# Substitutions in a minibinder against an integration host factor-like protein

The target is the integration host factor-like helix-two turn-helix domain-containing protein from Micrococcaceae, possibly a single domain of it.

Target sequence: MALKELTSEEREAARSKALQARTARADLKESFRAGKTTLQSVFETADVDDAIGRMRTVDLLQTLQGVGEVRAAKIMETCGISPNRRLRGLGRRQREALIAYIGR

Starting binder sequence: SYLEKSVDSMIKRFPKHKKKLEKIKKRIKDDPEPYMDDHLDDLVDFAEENLPDEERKELIEELYDIAAYYYIYGVAGMEALPNQ

Modelled complex:
């Protein structure tokens, strides 16, 4: 199926939504890195905000000091979380395990 | 996928950043979920961290244009595109 060209209004509206979502993710990651929000609060936001809910768990963990891609993957494995799981997709037990492991 | 092919084009444009771009491509390939937001983040981050002003601005414009198409047509619509 060939895609039609977007109108300027369609393009700009869609681009604005993508930017807003990216800004929301960056703001939350910085707050989490700085210790200004808890992991429990992050999960609560993930349940009601699509931009946060679609964030990869591994990307959130990498905001923590000393946690790179390898360590984030090991933390997730220990908590029973599959590598590509997004924040909203974490079940109650997985969320509790991650909160306990991270300690905040 | 359309996004993977877009990254292949970026590798041809920026061969000295091939390793970084291939890592992003692998994340896309390993994540068949239709949500493209965090892959867009990976690519915009790449542009901001690695490219000088003119190349950075040009790529970011293209990336948000791609994101707009994904927002409107979804993953299924974008996968219907012919190989470019």
């Amino acid at each position: 199926m060939a895609l039609k060209e977007l109108t300027s209004e369609e393009r700009e509206a869609a681009r604005s939504k993508a930017l807003q979502a990216r800004t929301a993710r960056a703001d939350l990651k910085e707050s989490f890195r700085a210790g200004k929000t808890t992991l429990q609060s992050v999960f609560e936001t993930a349940d009601v905000d699509d931009a946060i809910g679609r964030m990869r768990t591994v990307d959130l963990l990498q905001t923590l000091q000393g946690v790179g891609e390898v360590r984030a993957a090991k933390i997730m494995e220990t908590c029973g979380i599959s590598p590509n799981r997004r924040l909203r997709g974490l079940g109650r037990r997985q969320r509790e395990a991650l909160i306990a492991y991270i300690g905040r | 996928s359309y996004l993977e092919k877009s990254v292949d084009s970026m590798i041809k444009r920026f061969p000295k950043h091939k390793k970084k771009l291939e890592k992003i491509k692998k994340r896309i390939k390993d994540d068949p979920e239709p949500y493209m937001d965090d892959h867009l983040d990976d690519l915009v981050d790449f542009a901001e961290e690695n490219l000088p002003d003119e190349e950075r601005k040009e790529l970011i414009e293209e990336l948000y244009d791609i994101a707009a198409y994904y927002y409107i047509y979804g993953v299924a619509g974008m996968e219907a595109l012919p190989n470019q």

All structures and changes in binding described here are computed predictions, not measurements.

Mutant 1. D45E/I72L is predicted to impair binding relative to the starting design. In binder helix 3, Asp45 forms a salt bridge with target Arg22, whereas the longer glutamate only grazes it, and binder Asp41 loses its own bridge to that arginine. Leu72 in helix 4 keeps the isoleucine's contacts with target Leu6 and Glu10 and adds Ala14. The disturbance around Arg22 is the likelier cause, although the substitutions are not tested separately.

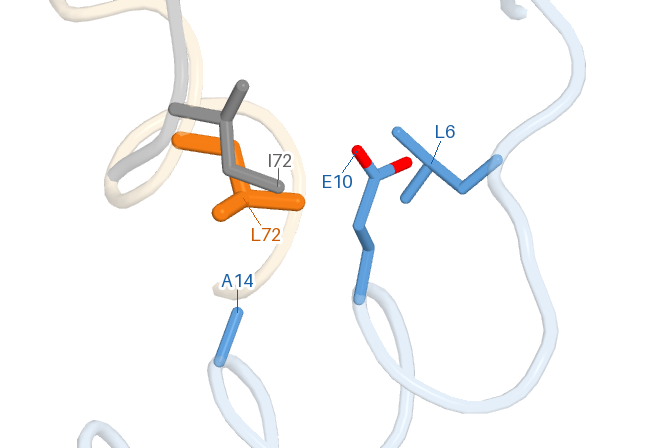
I72L is shown with the old side chain in gray, the new one in orange, and target Leu6, Glu10 and Ala14 in blue. Here and below, any dashes link polar atoms that lie close in one sampled model; the text follows the consensus of the predictions, so the two can differ.

Mutant 2. With Y35T/Y64K, predicted binding is far weaker. In the starting binder, loop residue Tyr35 rests against target Arg54 and Arg86, and Tyr64 in helix 4 covers target Arg15, Ala18 and Leu19. The mutant cannot be placed reliably, so its contacts are unknown. Removing two rings while bringing a positive charge near Arg15 is a plausible explanation.

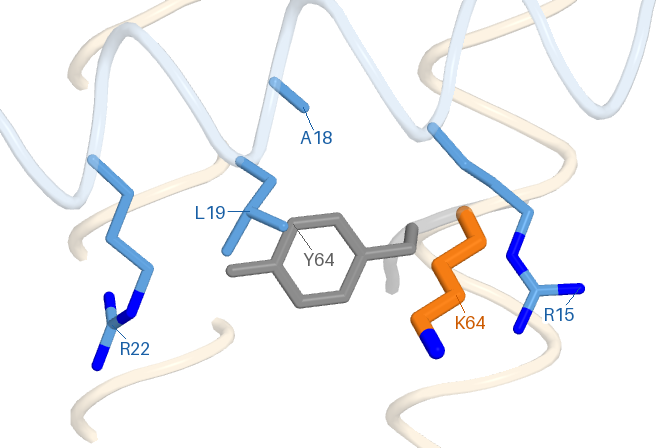
Y64K is shown with target Arg15, Ala18, Leu19 and Arg22.

Mutant 3. I72A/L81F leaves predicted binding about the same, and the starting design is kept. Binder Ala72 still touches target Leu6 but no longer reaches Glu10. In the binder's terminal loop, Phe81 lies against target Leu3 as the leucine does. Both hydrophobic positions seem to tolerate a change in size, unless their effects cancel.

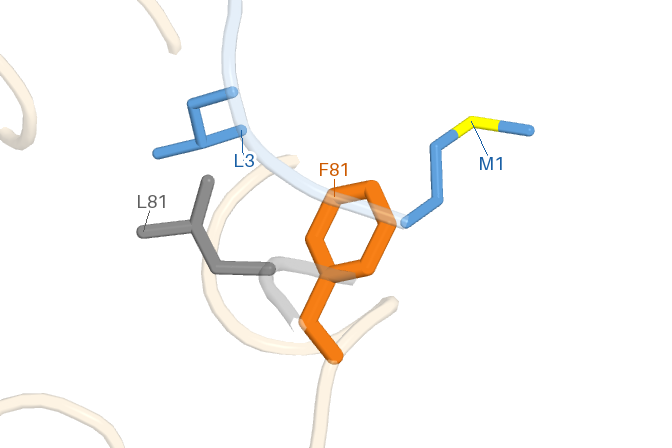
L81F is shown near target Met1 and Leu3, with the old binder laid onto the new pose.

Mutant 4. Predicted binding is weaker for Y35T/Y64E. Binder Thr35 stays against target Arg54 and Arg86 and adds a hydrogen bond to Arg54. Glu64 touches target Arg15 but gives up Ala18 and Leu19, and binder Glu61 loses its salt bridge to Arg15. These losses point toward position 64, where a carboxylate is probably a poor substitute for a ring over a nonpolar patch.

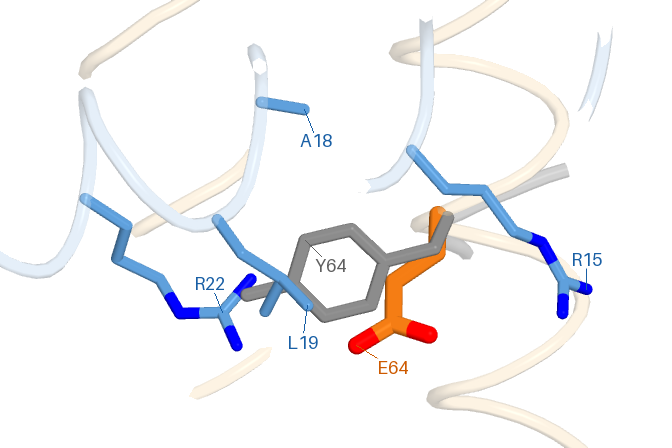
Y64E appears beside target Arg15, Ala18, Leu19 and Arg22.

Mutant 5. Y35A/M78F is predicted to impair binding severely. Alanine removes the binder ring that meets target Arg54 and Arg86, while phenylalanine replaces a helix 5 methionine that only brushes target Leu3. No dependable model of the complex emerges, so contacts cannot show which substitution is responsible.

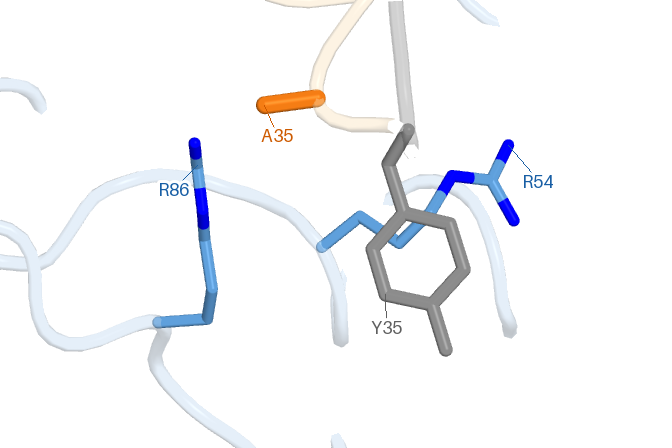
Y35A is shown with target Arg54 and Arg86.

Mutant 6. Y64Q alone gives weaker predicted binding than the starting design. The binder's glutamine lies against target Arg15 and hydrogen-bonds to it, but loses the tyrosine's contacts with Ala18 and Leu19. In this background, the new polar bond apparently does not repay the lost coverage of the target helix.

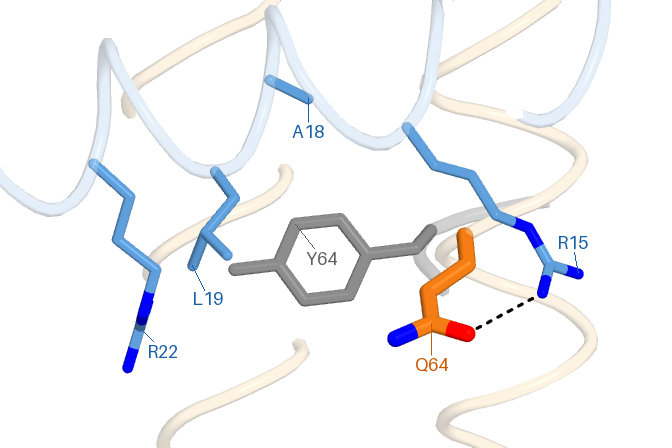
Y64Q is shown with target Arg15, Ala18, Leu19 and Arg22.

Mutant 7. Y35A/L81F has little effect on predicted binding and is not adopted. Binder Ala35 loses target Arg54 and scarcely reaches Arg86. Meanwhile, Phe81 contacts target Met1 as well as Leu3, and binder His39 gains a hydrogen bond to target Arg56. Either the Tyr35 ring is dispensable or these gains offset its loss, which suggests that Y35A alone does not account for mutant 5.

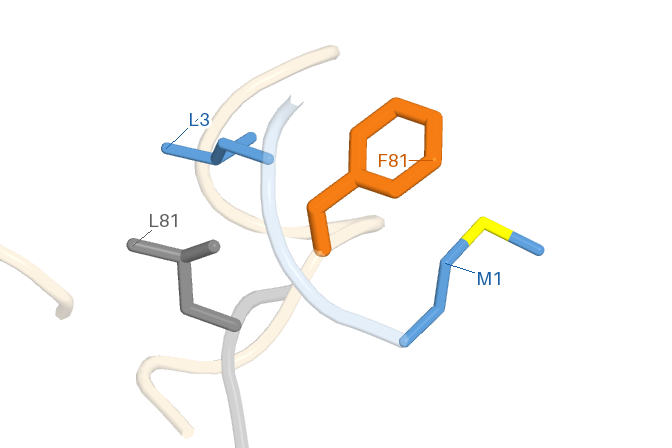
L81F appears beside target Met1 and Leu3.

Mutant 8. With Y35W, predicted binding is essentially unchanged, so tyrosine stays. The binder's tryptophan contacts target Arg54 but not Arg86, which instead forms a backbone hydrogen bond with binder Glu33. Target Ala14 trades its contact with binder Tyr71 for one with Ala68. The larger ring seems to redistribute contacts without a net benefit.

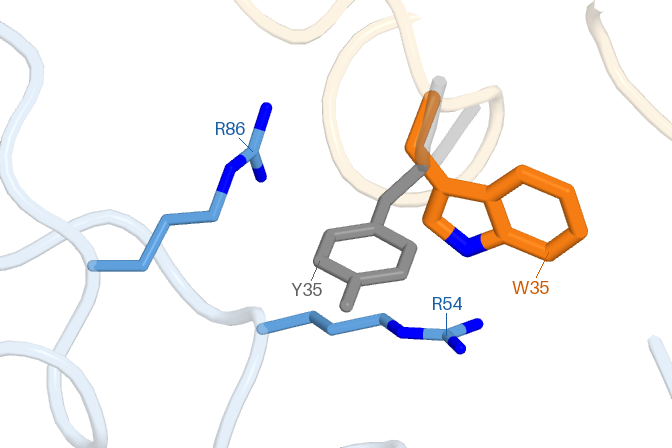
Y35W is shown with target Arg54 and Arg86.

Mutant 9. D37L/Y64D is predicted to impair binding. Asp37 in binder helix 3 forms salt bridges with target Arg25 and Arg54, which leucine cannot do, and a short aspartate at 64 is unlikely to cover target Ala18 and Leu19 as tyrosine does. Either loss could matter, but the mutant's placement is too uncertain to tell.

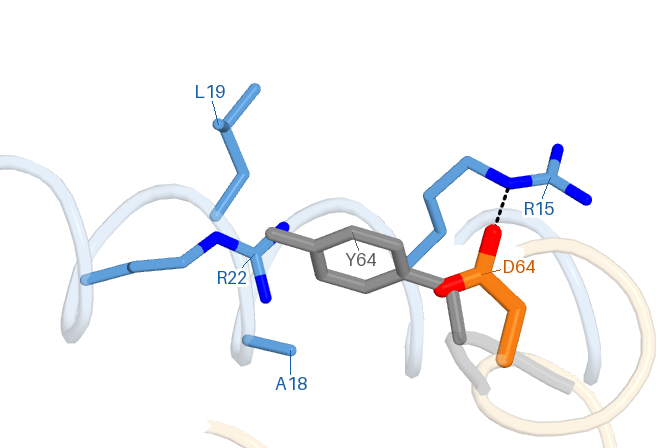
Y64D appears with target Arg15, Ala18, Leu19 and Arg22.

Mutant 10. Y70F/V75P is predicted to improve binding, and this mutant becomes the best design so far. Neither binder position, 70 in helix 4 or 75 in helix 5, has a persistent target contact before or after. Elsewhere, binder Asp37 settles against target Arg54, and binder Ala68 against target Ala14. Proline restricts the backbone and phenylalanine removes a hydroxyl, so an indirect effect on binder shape is possible, though neither substitution can be credited alone.

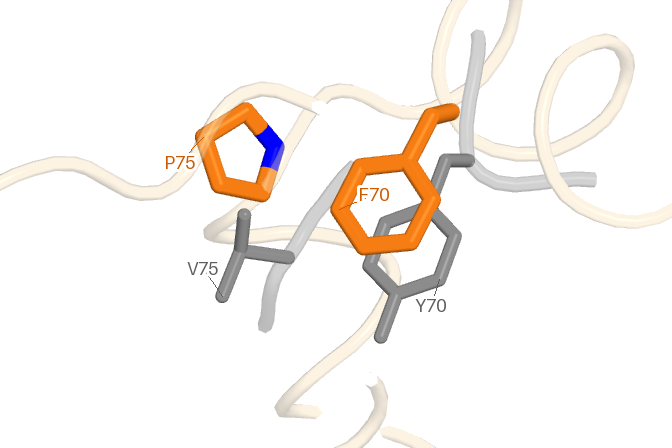
Y70F/V75P is shown with no target residue close enough to draw.

Mutant 11. Predicted binding is weaker when D41N/E61Q is added to the best design so far. In binder helix 3, Asp41 bridges target Arg22 and Arg25, while neutral Asn41 keeps only hydrogen bonds and packing with Arg22. In helix 4, Gln61 loses the glutamate's salt bridge and backbone hydrogen bond to target Arg15. The bridge from binder Asp37 to target Arg25 also disappears. Since the amides roughly preserve size, lost charge is the likely cause, at one site or both.

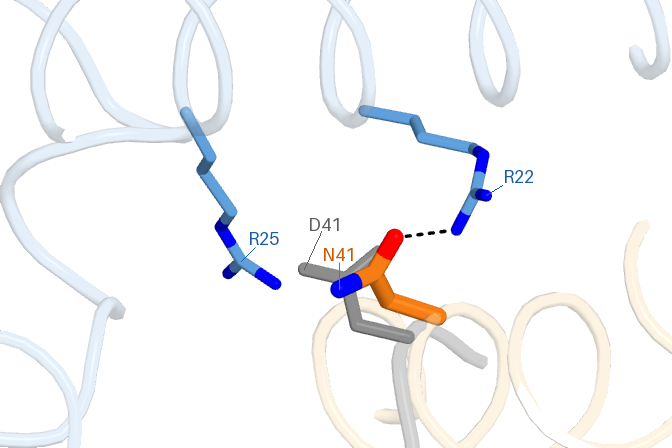
D41N is shown with target Arg22 and Arg25.

Mutant 12. D38S gives stronger predicted binding and is carried forward with Y70F/V75P. Asp38 in binder helix 3 forms salt bridges with target Arg56 and Arg86, but also sits close to the negative charge of target Asp59. Serine stays against Arg56 and hydrogen-bonds to the backbone of target Arg54. Both bridges go, as does one between binder Arg27 and target Asp59. A small neutral residue may suit this site of mixed charges because it avoids repulsion and costs less to remove from water.

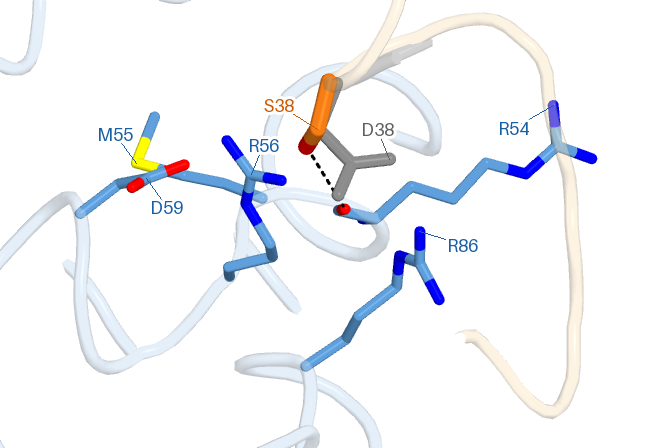
D38S appears among target Arg54, Met55, Arg56, Asp59 and Arg86.

Mutant 13. Y64Q, now made in the design carrying Ser38, leaves predicted binding about level and is not kept. As in mutant 6, the binder's glutamine hydrogen-bonds to target Arg15 and gives up Ala18 and Leu19. This time binder Asp31, Glu33 and His39 gain contacts with target Asn84, Arg86 and Arg56, respectively, while binder Asp37 and Ser38 lose some. These distant shifts may compensate, so the value of Tyr64 seems to depend on the background.

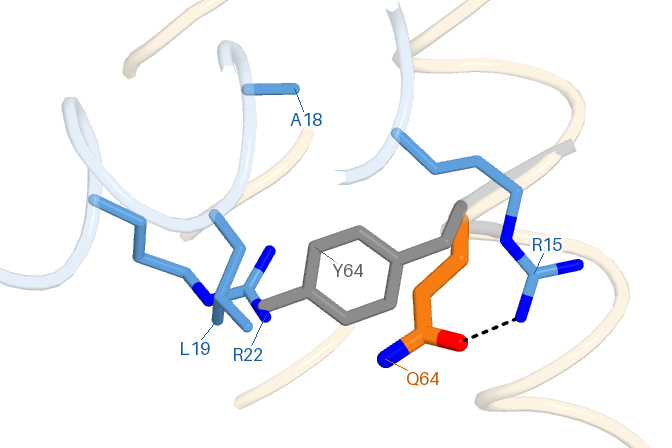
Y64Q appears beside target Arg15, Ala18, Leu19 and Arg22.

Mutant 14. With D41Q, predicted binding is much weaker. Binder Asp41 pairs with target Arg22 and Arg25, whereas glutamine is uncharged and longer. The complex is not modelled with enough certainty to describe new contacts. Together with mutant 11, the result suggests that this pair of arginines favors a short, negatively charged partner.

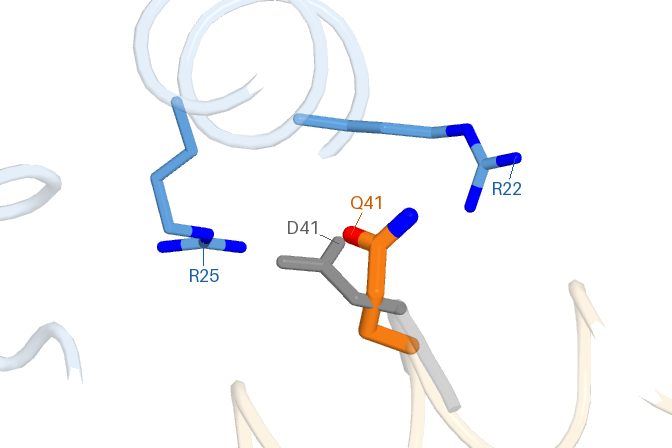
D41Q is shown with target Arg22 and Arg25.

Mutant 15. L40M/E58K is predicted to improve binding, and both substitutions join the best design so far. Leu40 in binder helix 3 only skims target Ala18, and Met40 has no lasting target contact. Position 58 in helix 4 has none with either side chain. Binder Asp31 and Glu33 gain packing with target Asn84 and Arg86, while binder Asp37 and Ser38 each lose a hydrogen bond. The contacts do not clearly explain the gain or say which substitution supplies it.

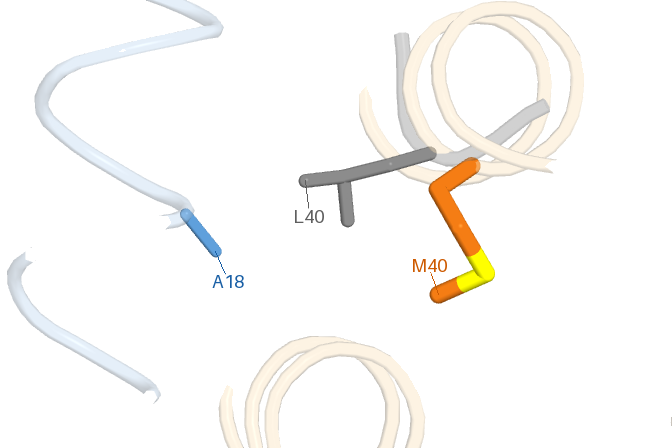
L40M is shown with target Ala18.

Mutant 16. D30E/S38D makes predicted binding far weaker. Glu30 in binder helix 2 keeps the backbone hydrogen bond to target Asn84, and Asp38 recovers its salt bridges with target Arg56 and Arg86. However, the binder loop loses the packing of Asp31 and Glu33 against target Asn84 and Arg86, along with Tyr35's backbone hydrogen bond to Arg86. The result fits the preference for serine in mutant 12, although D30E may contribute. Extra salt bridges need not improve an interface if neighboring contacts give way.

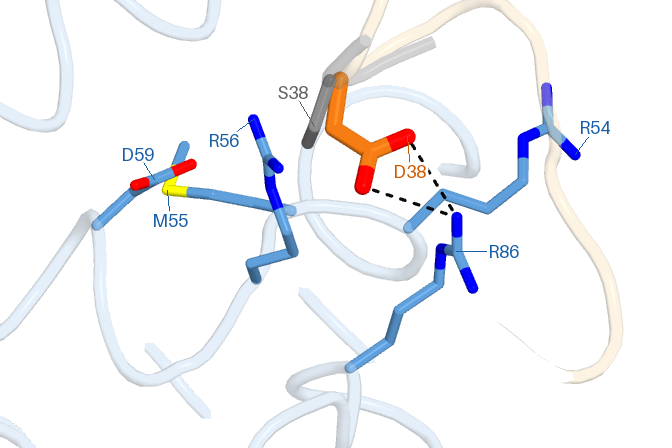
S38D appears among target Arg54, Met55, Arg56, Asp59 and Arg86.

Mutant 17. Y69I is predicted to impair binding. Tyr69 in binder helix 4 leans on target Leu6, whereas isoleucine makes no consistent target contact. Farther away, binder Pro32 loses its contact with target Asn84 and binder Tyr35 its backbone bond to target Arg86, though Glu33 gains a salt bridge there. The shorter, branched side chain probably cannot span the gap to Leu6.

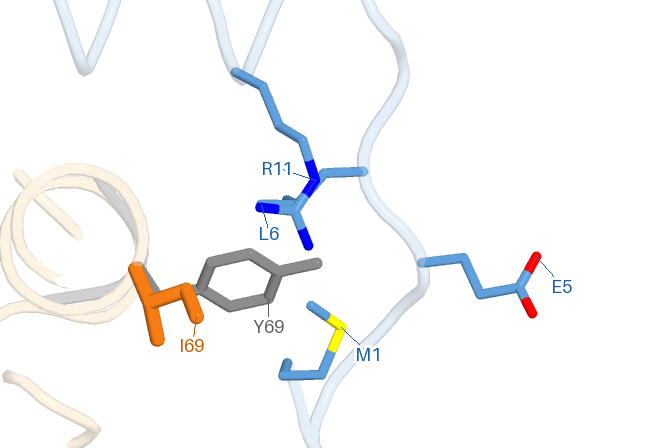
Y69I is shown with target Met1, Glu5, Leu6 and Arg11.

Mutant 18. For K23R/D31T, predicted binding is far weaker. Arg23 in binder helix 2 preserves the lysine's salt bridge with target Glu69. In the binder loop, Thr31 still touches target Asn84 but loses the aspartate's bridge to Arg86, and the Pro32 contact and Tyr35 backbone bond disappear again. A new bridge from binder Glu33 to Arg86 apparently does not compensate. D31T is the likelier cause, but it is not tested alone.

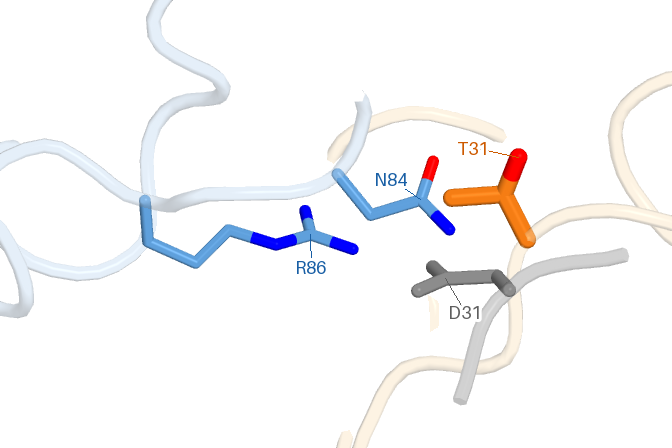
D31T is shown with target Asn84 and Arg86.

The best design overall is mutant 15, which carries D38S/L40M/E58K/Y70F/V75P. Its predicted binding is far stronger than that of the starting design, and its interface is modelled with confidence.

Final binder sequence: SYLEKSVDSMIKRFPKHKKKLEKIKKRIKDDPEPYMDSHMDDLVDFAEENLPDEERKKLIEELYDIAAYFYIYGPAGMEALPNQ

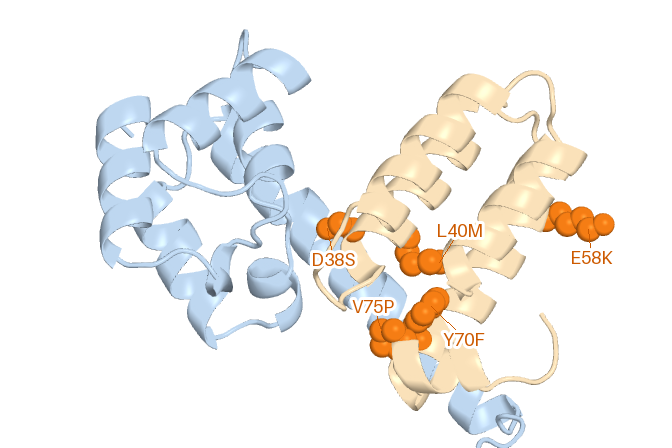
The whole final complex is shown with the target in pale blue, the binder in pale orange, and side chains that differ from the start as orange spheres.

The predictions favor a binder that meets this target's arginines with precisely placed acids. The clearest case is binder Asp41, paired with target Arg22 and Arg25. Evidence from double substitutions also supports keeping binder Asp31, Asp37, Asp45 and Glu61, which face target Arg86, Arg25, Arg22 and Arg15, respectively. Binder position 38 is the exception: near target Arg56 and Asp59, small neutral serine is preferred to aspartate.

Along binder helix 4, the predictions favor aromatic side chains that reach the target's nonpolar patches: Tyr69 against target Leu6 and, depending on background, Tyr64 across target Arg15, Ala18 and Leu19. Binder positions 35, 72 and 81 appear more tolerant, though no replacement tried there brings a predicted gain. The pairs Y70F/V75P and L40M/E58K are worth retaining even though they lack stable target contacts. The predictions argue against neutralizing binder Asp41, restoring an acid at 38, putting a charge at 64 or shortening Tyr69 to isoleucine, and they suggest caution in lengthening Asp45 or removing the charge of Asp31.